Interface mutations in an antibody Fv designed against a VapB-type antitoxin

The starting design was an antibody Fv modelled against a VapB-type antitoxin from Sulfolobaceae, where it sat over a short loop and the neighbouring helices. All structures and effects on binding described here were inferred by computation, and none was measured.

Target sequence, possibly a single domain: MEPLKVKLSSGKEIVIDENVITVLNKYARTLLTLEGVAKEINLSGWEEAYDLIKSVPSWVLWTPLEMQKRSG

Starting design: VH: EVQLVESGGGLVQPGGSLRLSCAASGFTLIGSQMHWVRQAPGKGLEWVASIFVDDGYTSYADSVKGRFTISADTSKNTAYLQMNSLRAEDTAVYYCARFYKDFDVSPHGHKANYYWGQGTLVTVSS VL: DIQMTQSPSSLSASVGDRVTITCRASQSIYDHLAWYQQKPGKAPKLLIYSASTLQSGVPSRFSGSRSGTDFTLTISSLQPEDFATYYCQQLNFESIPWTFGQGTKVEIK

The two are predicted to dock like this:
């Protein structure tokens, strides 16, 4: 699967690599907080994490990385 | 108003099978993560299996892999645990639990709801 | 597999005491930890999720914290209704099995 890039409202671009997908999967499927997302992928805070969540397609949040690798 | 009711427990011989049901009322299983957690008499809690109802993604404890199958039927609003090749160490009260979250614009990012049923006893004995 | 080492296995305390229960994860689980209360004959009840977030309807005397792989549940002023067994559970999605600690029985007296 080719890496996705998203542009945040700040103009900042984020590459949706395996680490980011893993963290976003955790946010969607566990009780990980937006503050936690920001810490795990070095965003400035929960607001930037929320901006990222809004910017990605839903499959990035919900499709586990193992299933993405298997189908790719 | 929200209820999870487990059923299907009972006495079974080693090597036997049982199917547990977890009937939900007061909410729909859609959007839920369902869990089975067991507790042997006088012992602590042990996670057994989970399913994300909407996409069918399942996970199992090593102690039950290959023997137990979790499933959900949204048309009946019920989750299931099929237990095969039962062993004495599977004797426990089996709880179903529902995890559901609403997404929220806040530092937490969600509001979580976690409900447990009353449990159903499974006894595996000769 | 991630081991959750919970301590103490039991404790006795008086009403009004500050009670602290700890869980240590054998490797990083970030904040993916929940605390449960279970009273005899009852199903477990969620108290804390994401290490420090209080579940709705849970009294404010309960709190959770994290330092690295060490997690703490604190009851700031023990009440008679807090007699129960407490469990931690790691819930890091990437780290199945989602194991529980062995439990801590809190006895009041």
């Amino acid at each position: 699967m080719e890496p996705l890039k998203v542009k945040l409202s700040s103009g900042k671009e984020i590459v949706i690599d395996e680490n980011v997908i893993t963290v976003l999967n955790k946010y969607a499927r566990t009780l990980l907080t937006l503050e936690g997302v920001a810490k795990e992928i070095n965003l400035s805070g929960w607001e930037e994490a929320y901006d990222l969540i809004k910017s990605v397609p839903s499959w990035v949040l919900w499709t586990p990385l193992e299933m993405q690798k298997r189908s790719g | 108003e929200v209820q999870l009711v487990e059923s299907g427990g009972g006495l079974v011989q080693p090597g036997g099978s049982l199917r547990l049901s977890c009937a939900a009322s007061g909410f729909t299983l859609i959007g839920s993560q369902m869990h089975w957690v067991r507790q042997a008499p006088g012992k602590g809690l042990e996670w057994v299996a989970s399913i994300f109802v909407d996409d069918g993604y399942t996970s199992y404890a090593d102690s039950v892999k290959g023997r137990f199958t979790i499933s959900a039927d949204t048309s009946k609003n019920t989750a299931y645990l099929q237990m095969n090749s039962l062993r004495a160490e599977d004797t426990a009260v089996y709880y179903c639990a529902r995890f559901y979250k609403d997404f929220d614009v806040s530092p937490h990012g969600h509001k979580a709801n976690y409900y447990w049923g009353q449990g159903t006893l499974v006894t595996v004995s000769s | 597999d991630i081991q959750m080492t919970q301590s103490p296995s039991s404790l006795s305390a008086s009403v009004g005491d500050r009670v602290t229960i700890t869980c240590r994860a054998s490797q990083s689980i970030y904040d993916h930890l929940a605390w449960y209360q279970q009273k005899p004959g009852k199903a477990p009840k969620l108290l804390i999720y994401s290490a420090s977030t209080l579940q709705s309807g849970v009294p404010s005397r309960f709190s959770g914290s994290r330092s690295g792989t060490d997690f703490t549940l604190t009851i700031s002023s023990l009440q008679p209704e807090d007699f129960a067994t407490y469990y931690c559970q790691q819930l890091n999605f990437e780290s199945i099995p989602w194991t529980f600690g062995q439990g801590t029985k809190v006895e009041i007296k």

Residues were numbered sequentially along each chain. Heavy-chain CDR-H3 followed the target from Y27 through the T30–T33 loop to E35, and also reached its W46, Y50 and W62. Heavy-chain Q33, F52 and D55 gathered around target R29. The light chain met the same loop and extended to target T22, K26 and E40. Each candidate was compared with the baseline, the best design up to that point.

1. Three light-chain mutations, L to D at position 91, N to D at position 92 and E to L at position 94, together scored above the starting design and became the baseline. Light-chain D92 formed a salt bridge with target K26, which the asparagine had only grazed. Light-chain L94 lay against target N25, K26, R29 and T30, whereas the glutamate had met T22 and K26, and light-chain D91 stayed peripheral. Elsewhere, light-chain D31 paired with target K39, and light-chain H32 hydrogen-bonded to target E40. Better charge pairing plausibly contributed, but no mutation could be credited individually.

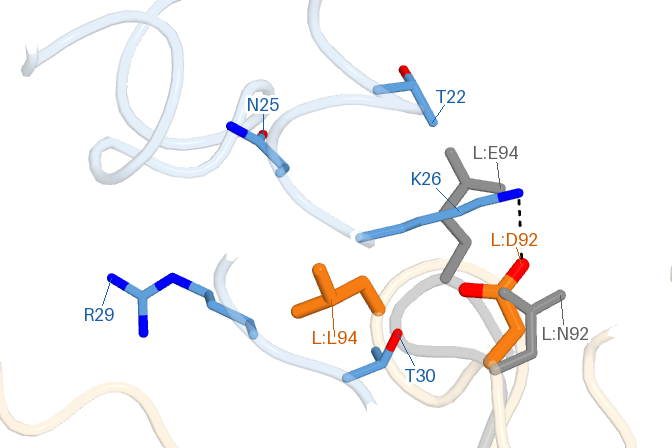
Light-chain E to L at position 94 and N to D at position 92 beside target T22, N25, K26, R29 and T30, with old side chains gray, new ones orange and target residues blue. Only one of the repeated predictions is pictured each time, with dashes for its possible hydrogen bonds; the text goes by what most predictions agree on, which may be fewer bonds.

2. Mutating Y to F at light-chain position 49 was predicted to be damaging. This framework tyrosine had rested against target L31 and T33, and the variant could not be placed reliably. Only a hydroxyl was removed, and the tyrosine's contacts did not explain why it mattered.

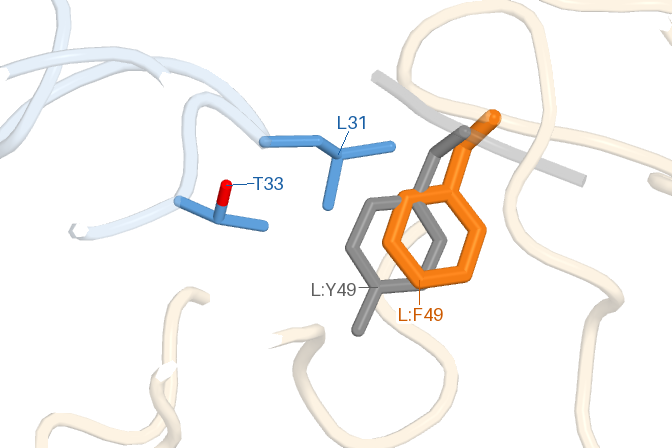
Light-chain Y to F at position 49, with target L31 and T33.

3. The candidate with F to Y at heavy-chain position 99 scored far below the baseline. Phenylalanine had covered target T30 and L31, whereas tyrosine yielded no dependable model of the complex. The added hydroxyl may have been crowded, or buried without a hydrogen-bonding partner.

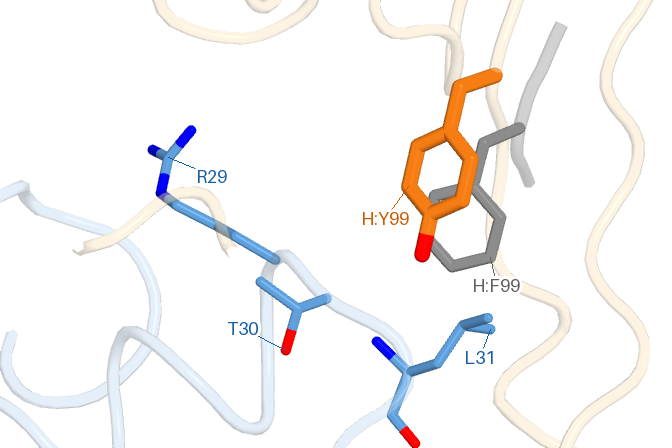
Heavy-chain F to Y at position 99, near target R29, T30 and L31.

4. Changing P to R at heavy-chain position 107 brought a large predicted loss. The proline had nestled against target E35 and W46 while its backbone hydrogen-bonded to that of target L34 and E35. The variant's placement was uncertain, but a long, flexible arginine probably could not hold the backbone as the proline ring had.

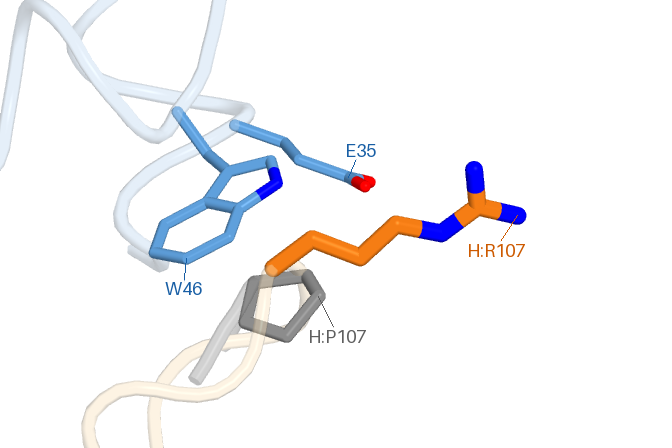
Heavy-chain P to R at position 107, beside target E35 and W46.

5. With F to Y at heavy-chain position 103, the Fv was less likely to bind, by the model. The phenyl ring had sat among target Y27, A28 and W62, and no trustworthy arrangement emerged for tyrosine. This largely nonpolar patch may have had little room for a hydroxyl.

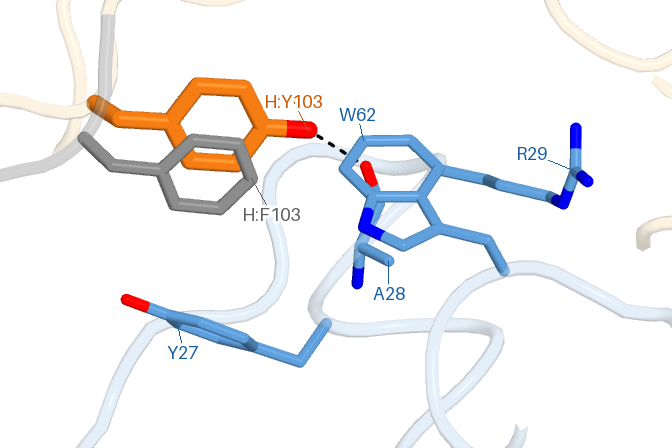
Heavy-chain F to Y at position 103, with target Y27, A28, R29 and W62.

6. The mutation of Y to D at light-chain position 30 was expected to hurt. Tyrosine had leaned on target E40, while aspartate put a negative charge near that glutamate, suggesting repulsion. Nearby contacts also rearranged, with light-chain L94 leaving target N25 and R29 and light-chain F93 reaching target N25 and K26.

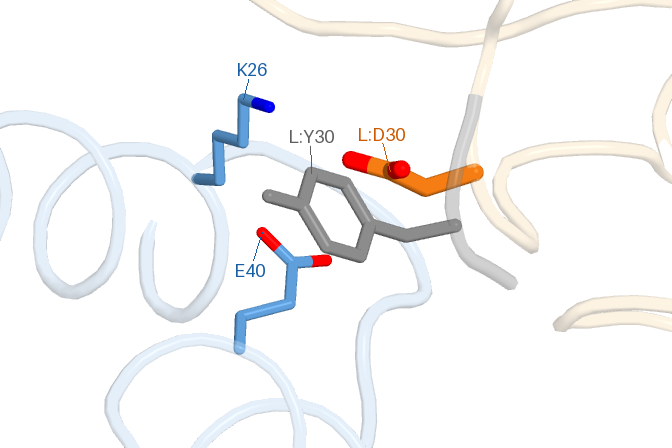
Light-chain Y to D at position 30, near target K26 and E40.

7. A candidate combining F to W at heavy-chain position 52, K to I at heavy-chain position 101 and S to D at light-chain position 95 scored far below the baseline. Heavy-chain F52 had lain against target R29, heavy-chain K101 had hydrogen-bonded to the backbone of target Y27, T30 and L32, and light-chain S95 had only brushed target T22 and K26. An isoleucine side chain cannot donate hydrogen bonds, which offered one explanation, but the complex was poorly defined and the three effects were inseparable.

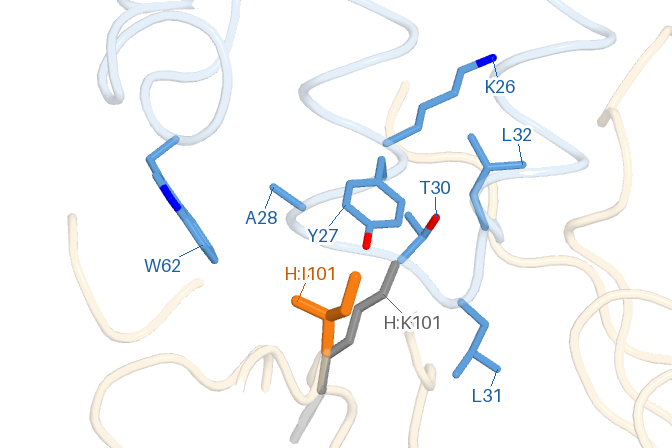
Heavy-chain K to I at position 101, overlaid on the earlier design's pose among target Y27, T30, L32 and their neighbours.

8. A predicted loss followed the mutation of F to P at heavy-chain position 103. The variant had no reliable placement, but proline offered much less surface for target Y27, A28 and W62 and could have bent CDR-H3. Together with candidate 5, this suggested a preference for a plain aromatic ring.

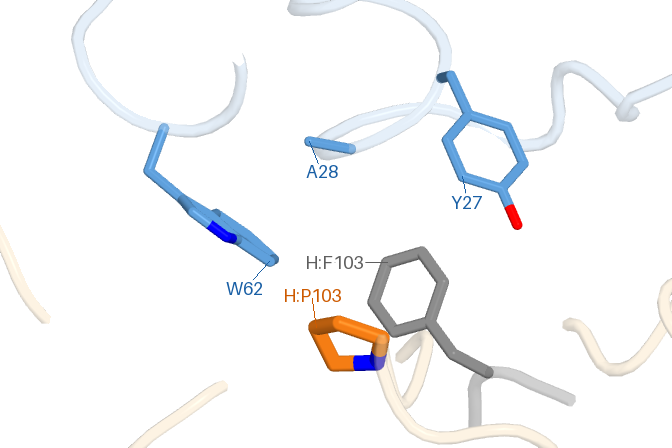
Heavy-chain F to P at position 103, overlaid on the earlier design's pose with target Y27, A28 and W62.

9. Mutating G to L at heavy-chain position 109 was predicted to be highly damaging. The glycine backbone had hydrogen-bonded to target Y27, and the leucine variant could not be positioned with confidence. So close an approach may have left no space for a bulky side chain.

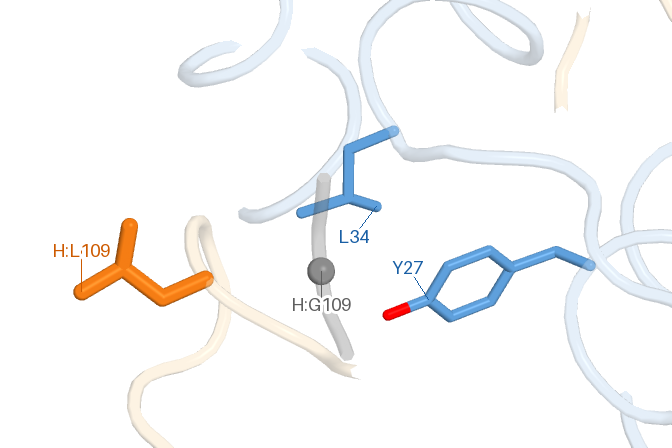
Heavy-chain G to L at position 109, overlaid on the earlier design's pose beside target Y27 and L34.

10. Together, D to S at heavy-chain position 55, S to G at heavy-chain position 106 and S to P at light-chain position 50 gave a large predicted loss. Heavy-chain D55 had formed a salt bridge with target R29, heavy-chain S106 had skimmed target L34 and W46, and light-chain S50 had hydrogen-bonded to the backbone of target L31 and T33. Lost polar contacts or altered loop flexibility could have been responsible, but no credible structure was available to distinguish them.

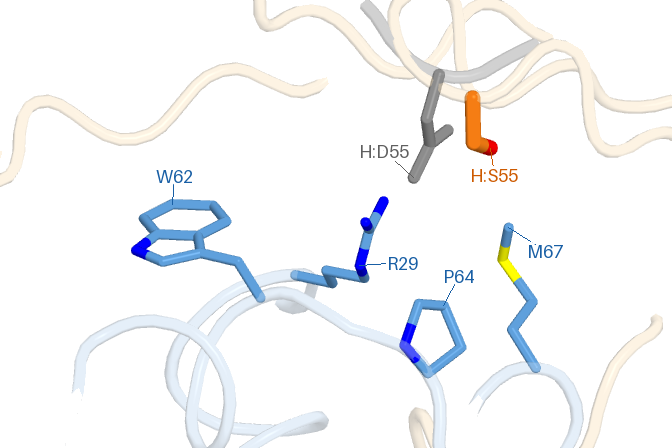
Heavy-chain D to S at position 55, overlaid on the earlier design's pose with target R29, W62, P64 and M67.

11. Changing H to F at heavy-chain position 110 was predicted to be advantageous, and the mutation was carried forward. Histidine had contacted target L31 and T33, and phenylalanine kept both while adding L32. The larger, nonpolar ring probably suited these leucines better. Heavy-chain K101 also settled against target T30, and heavy-chain Y57 against target L65.

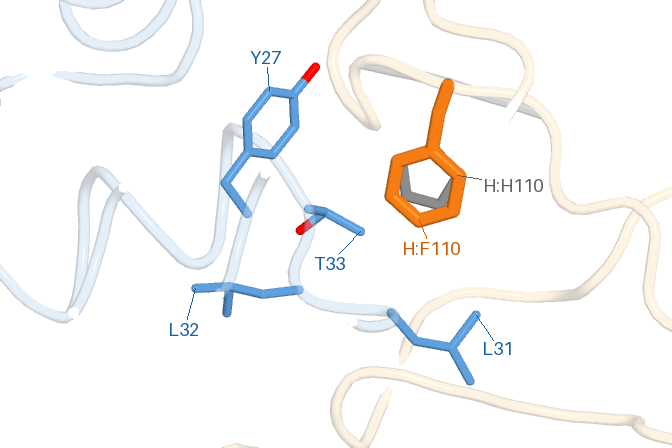
Heavy-chain H to F at position 110, with target Y27, L31, L32 and T33.

12. With P to L at heavy-chain position 107, the design scored far below the new baseline. Proline had retained its backbone hydrogen bond to target E35 and its fit against E35 and W46, whereas leucine gave no convincing complex. Hydrophobicity alone apparently could not replace the ring's shape.

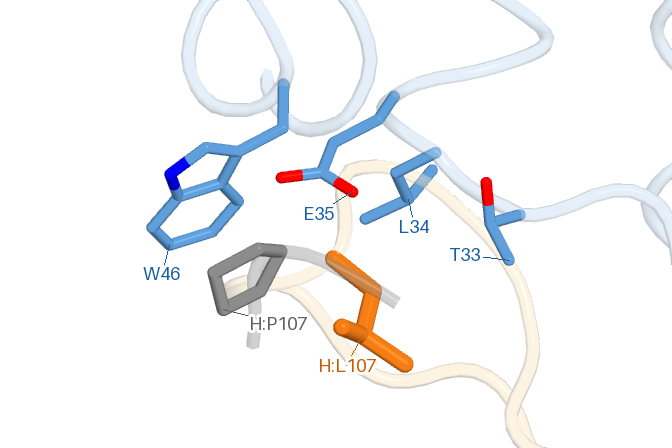
Heavy-chain P to L at position 107, overlaid on the earlier design's pose near target T33, L34, E35 and W46.

13. The mutation of H to V at light-chain position 32 produced a predicted gain and entered the baseline. Histidine had touched target L32 and hydrogen-bonded to target E40. Valine gave up that bond but met both target L31 and L32, again suggesting that these leucines favored nonpolar partners. Heavy-chain P107 also regained its backbone hydrogen bond with target L34, although light-chain L94 lost contact with target K26.

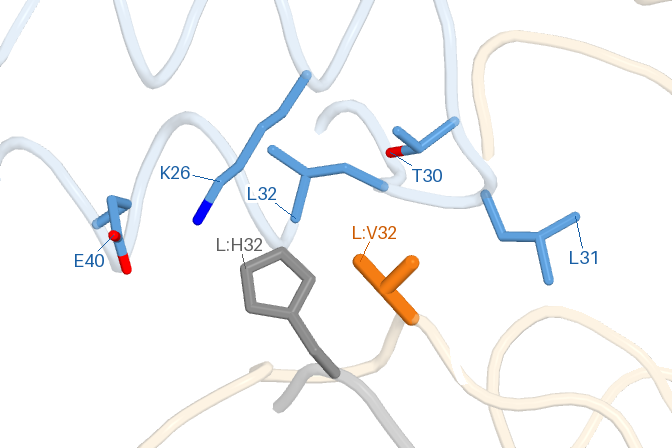
Light-chain H to V at position 32, with target K26, T30, L31, L32 and E40.

14. Reverting F to H at heavy-chain position 110 made the design much less likely to bind, by the model. Histidine kept target L31 and T33 but lost L32, mirroring candidate 11. The phenylalanine thus appeared to matter even with light-chain V32 covering the same leucines.

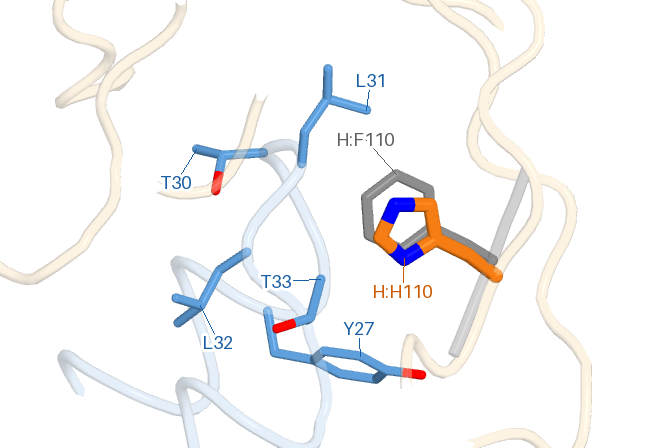
Heavy-chain F to H at position 110, beside target Y27, T30, L31, L32 and T33.

15. Mutating H to D at heavy-chain position 108 was expected to hurt severely. Histidine had rested on target T33 and shared a backbone hydrogen bond with target L34, but aspartate made only glancing contact with target W46. The Fv shifted, and heavy-chain V105 came away from that tryptophan. A negative charge may have been unwelcome near target E35.

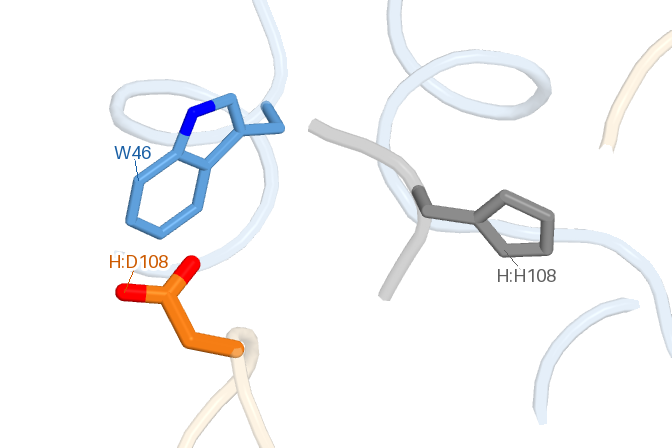
Heavy-chain H to D at position 108 near target W46, with the old binder superimposed on the new pose.

16. On its own, D to S at heavy-chain position 55 scored below the baseline. The salt bridge to target R29 gave way to a faint contact with target L65, and heavy-chain Y57 moved from target P64 to L65. This supported a role for the charge pair, although the loss was smaller than that of candidate 10 against its earlier baseline.

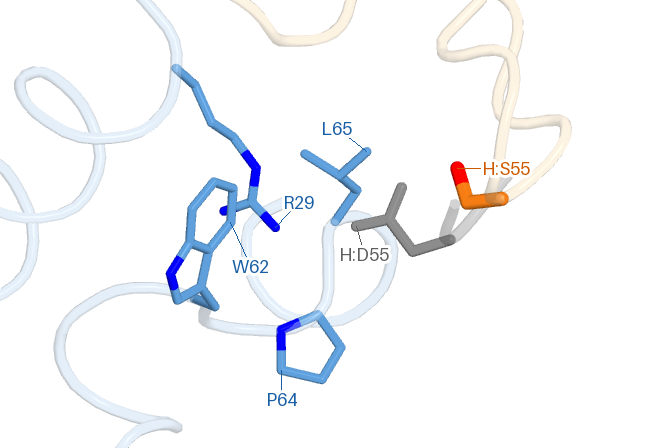
Heavy-chain D to S at position 55, with target R29, W62, P64 and L65.

17. Changing P to M at heavy-chain position 107 was predicted to be strongly damaging. Methionine held no consistent contact, forfeiting the backbone hydrogen bonds to target L34 and E35 and the fit against W46. Heavy-chain F103 also lost target A28 and W62. As with arginine and leucine, the likely cause was a loss of the loop shape that proline supported.

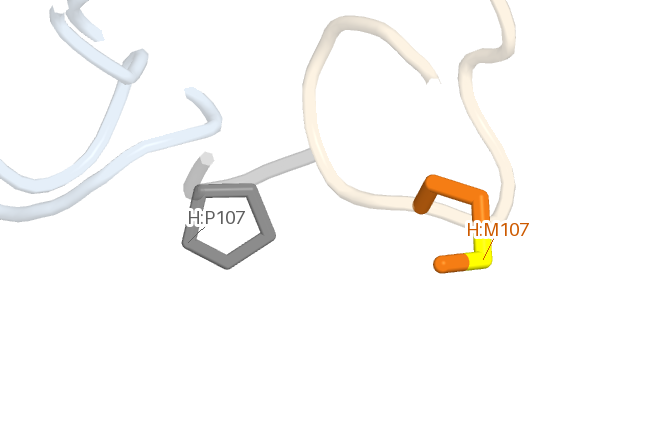
Heavy-chain P to M at position 107, with the old binder superimposed on the new pose and no target residues drawn.

The best design overall was candidate 13, which carried heavy-chain F110 and light-chain V32, D91, D92 and L94. It scored far above the starting design, and its interface was predicted with moderate confidence.

Final design: VH: EVQLVESGGGLVQPGGSLRLSCAASGFTLIGSQMHWVRQAPGKGLEWVASIFVDDGYTSYADSVKGRFTISADTSKNTAYLQMNSLRAEDTAVYYCARFYKDFDVSPHGFKANYYWGQGTLVTVSS VL: DIQMTQSPSSLSASVGDRVTITCRASQSIYDVLAWYQQKPGKAPKLLIYSASTLQSGVPSRFSGSRSGTDFTLTISSLQPEDFATYYCQQDDFLSIPWTFGQGTKVEIK

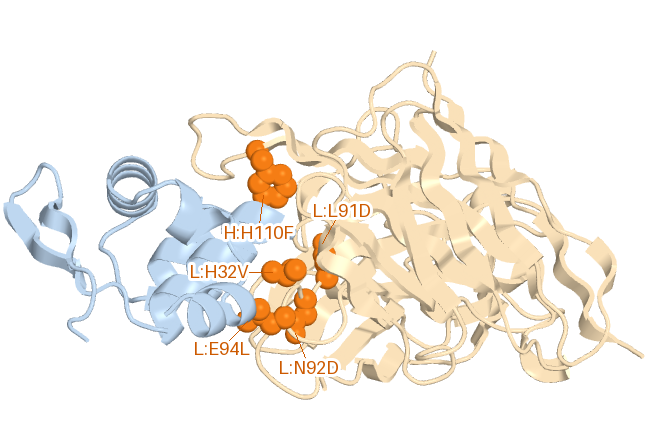
The whole final complex, with the target pale blue, the binder pale orange and side chains that differ from the start as orange spheres.

Taken together, the predictions favored nonpolar cover for target L31 and L32, supplied by phenylalanine at heavy-chain position 110 and valine at light-chain position 32. They also favored keeping heavy-chain P107, H108 and G109, whose backbones hydrogen-bonded to the target, along with phenylalanines at heavy-chain positions 99 and 103 and tyrosines at light-chain positions 30 and 49. Around this core, the preferred designs answered target R29 with heavy-chain D55, target K26 with light-chain D92, and the target backbone with heavy-chain K101, although the latter two positions were changed only in combinations. The changes to avoid, by the model, were replacing the proline or enlarging the glycine at heavy-chain positions 107 and 109, adding hydroxyls at heavy-chain positions 99 and 103, removing the acid facing target R29, and introducing acids at light-chain position 30 or heavy-chain position 108, near the target's own glutamates.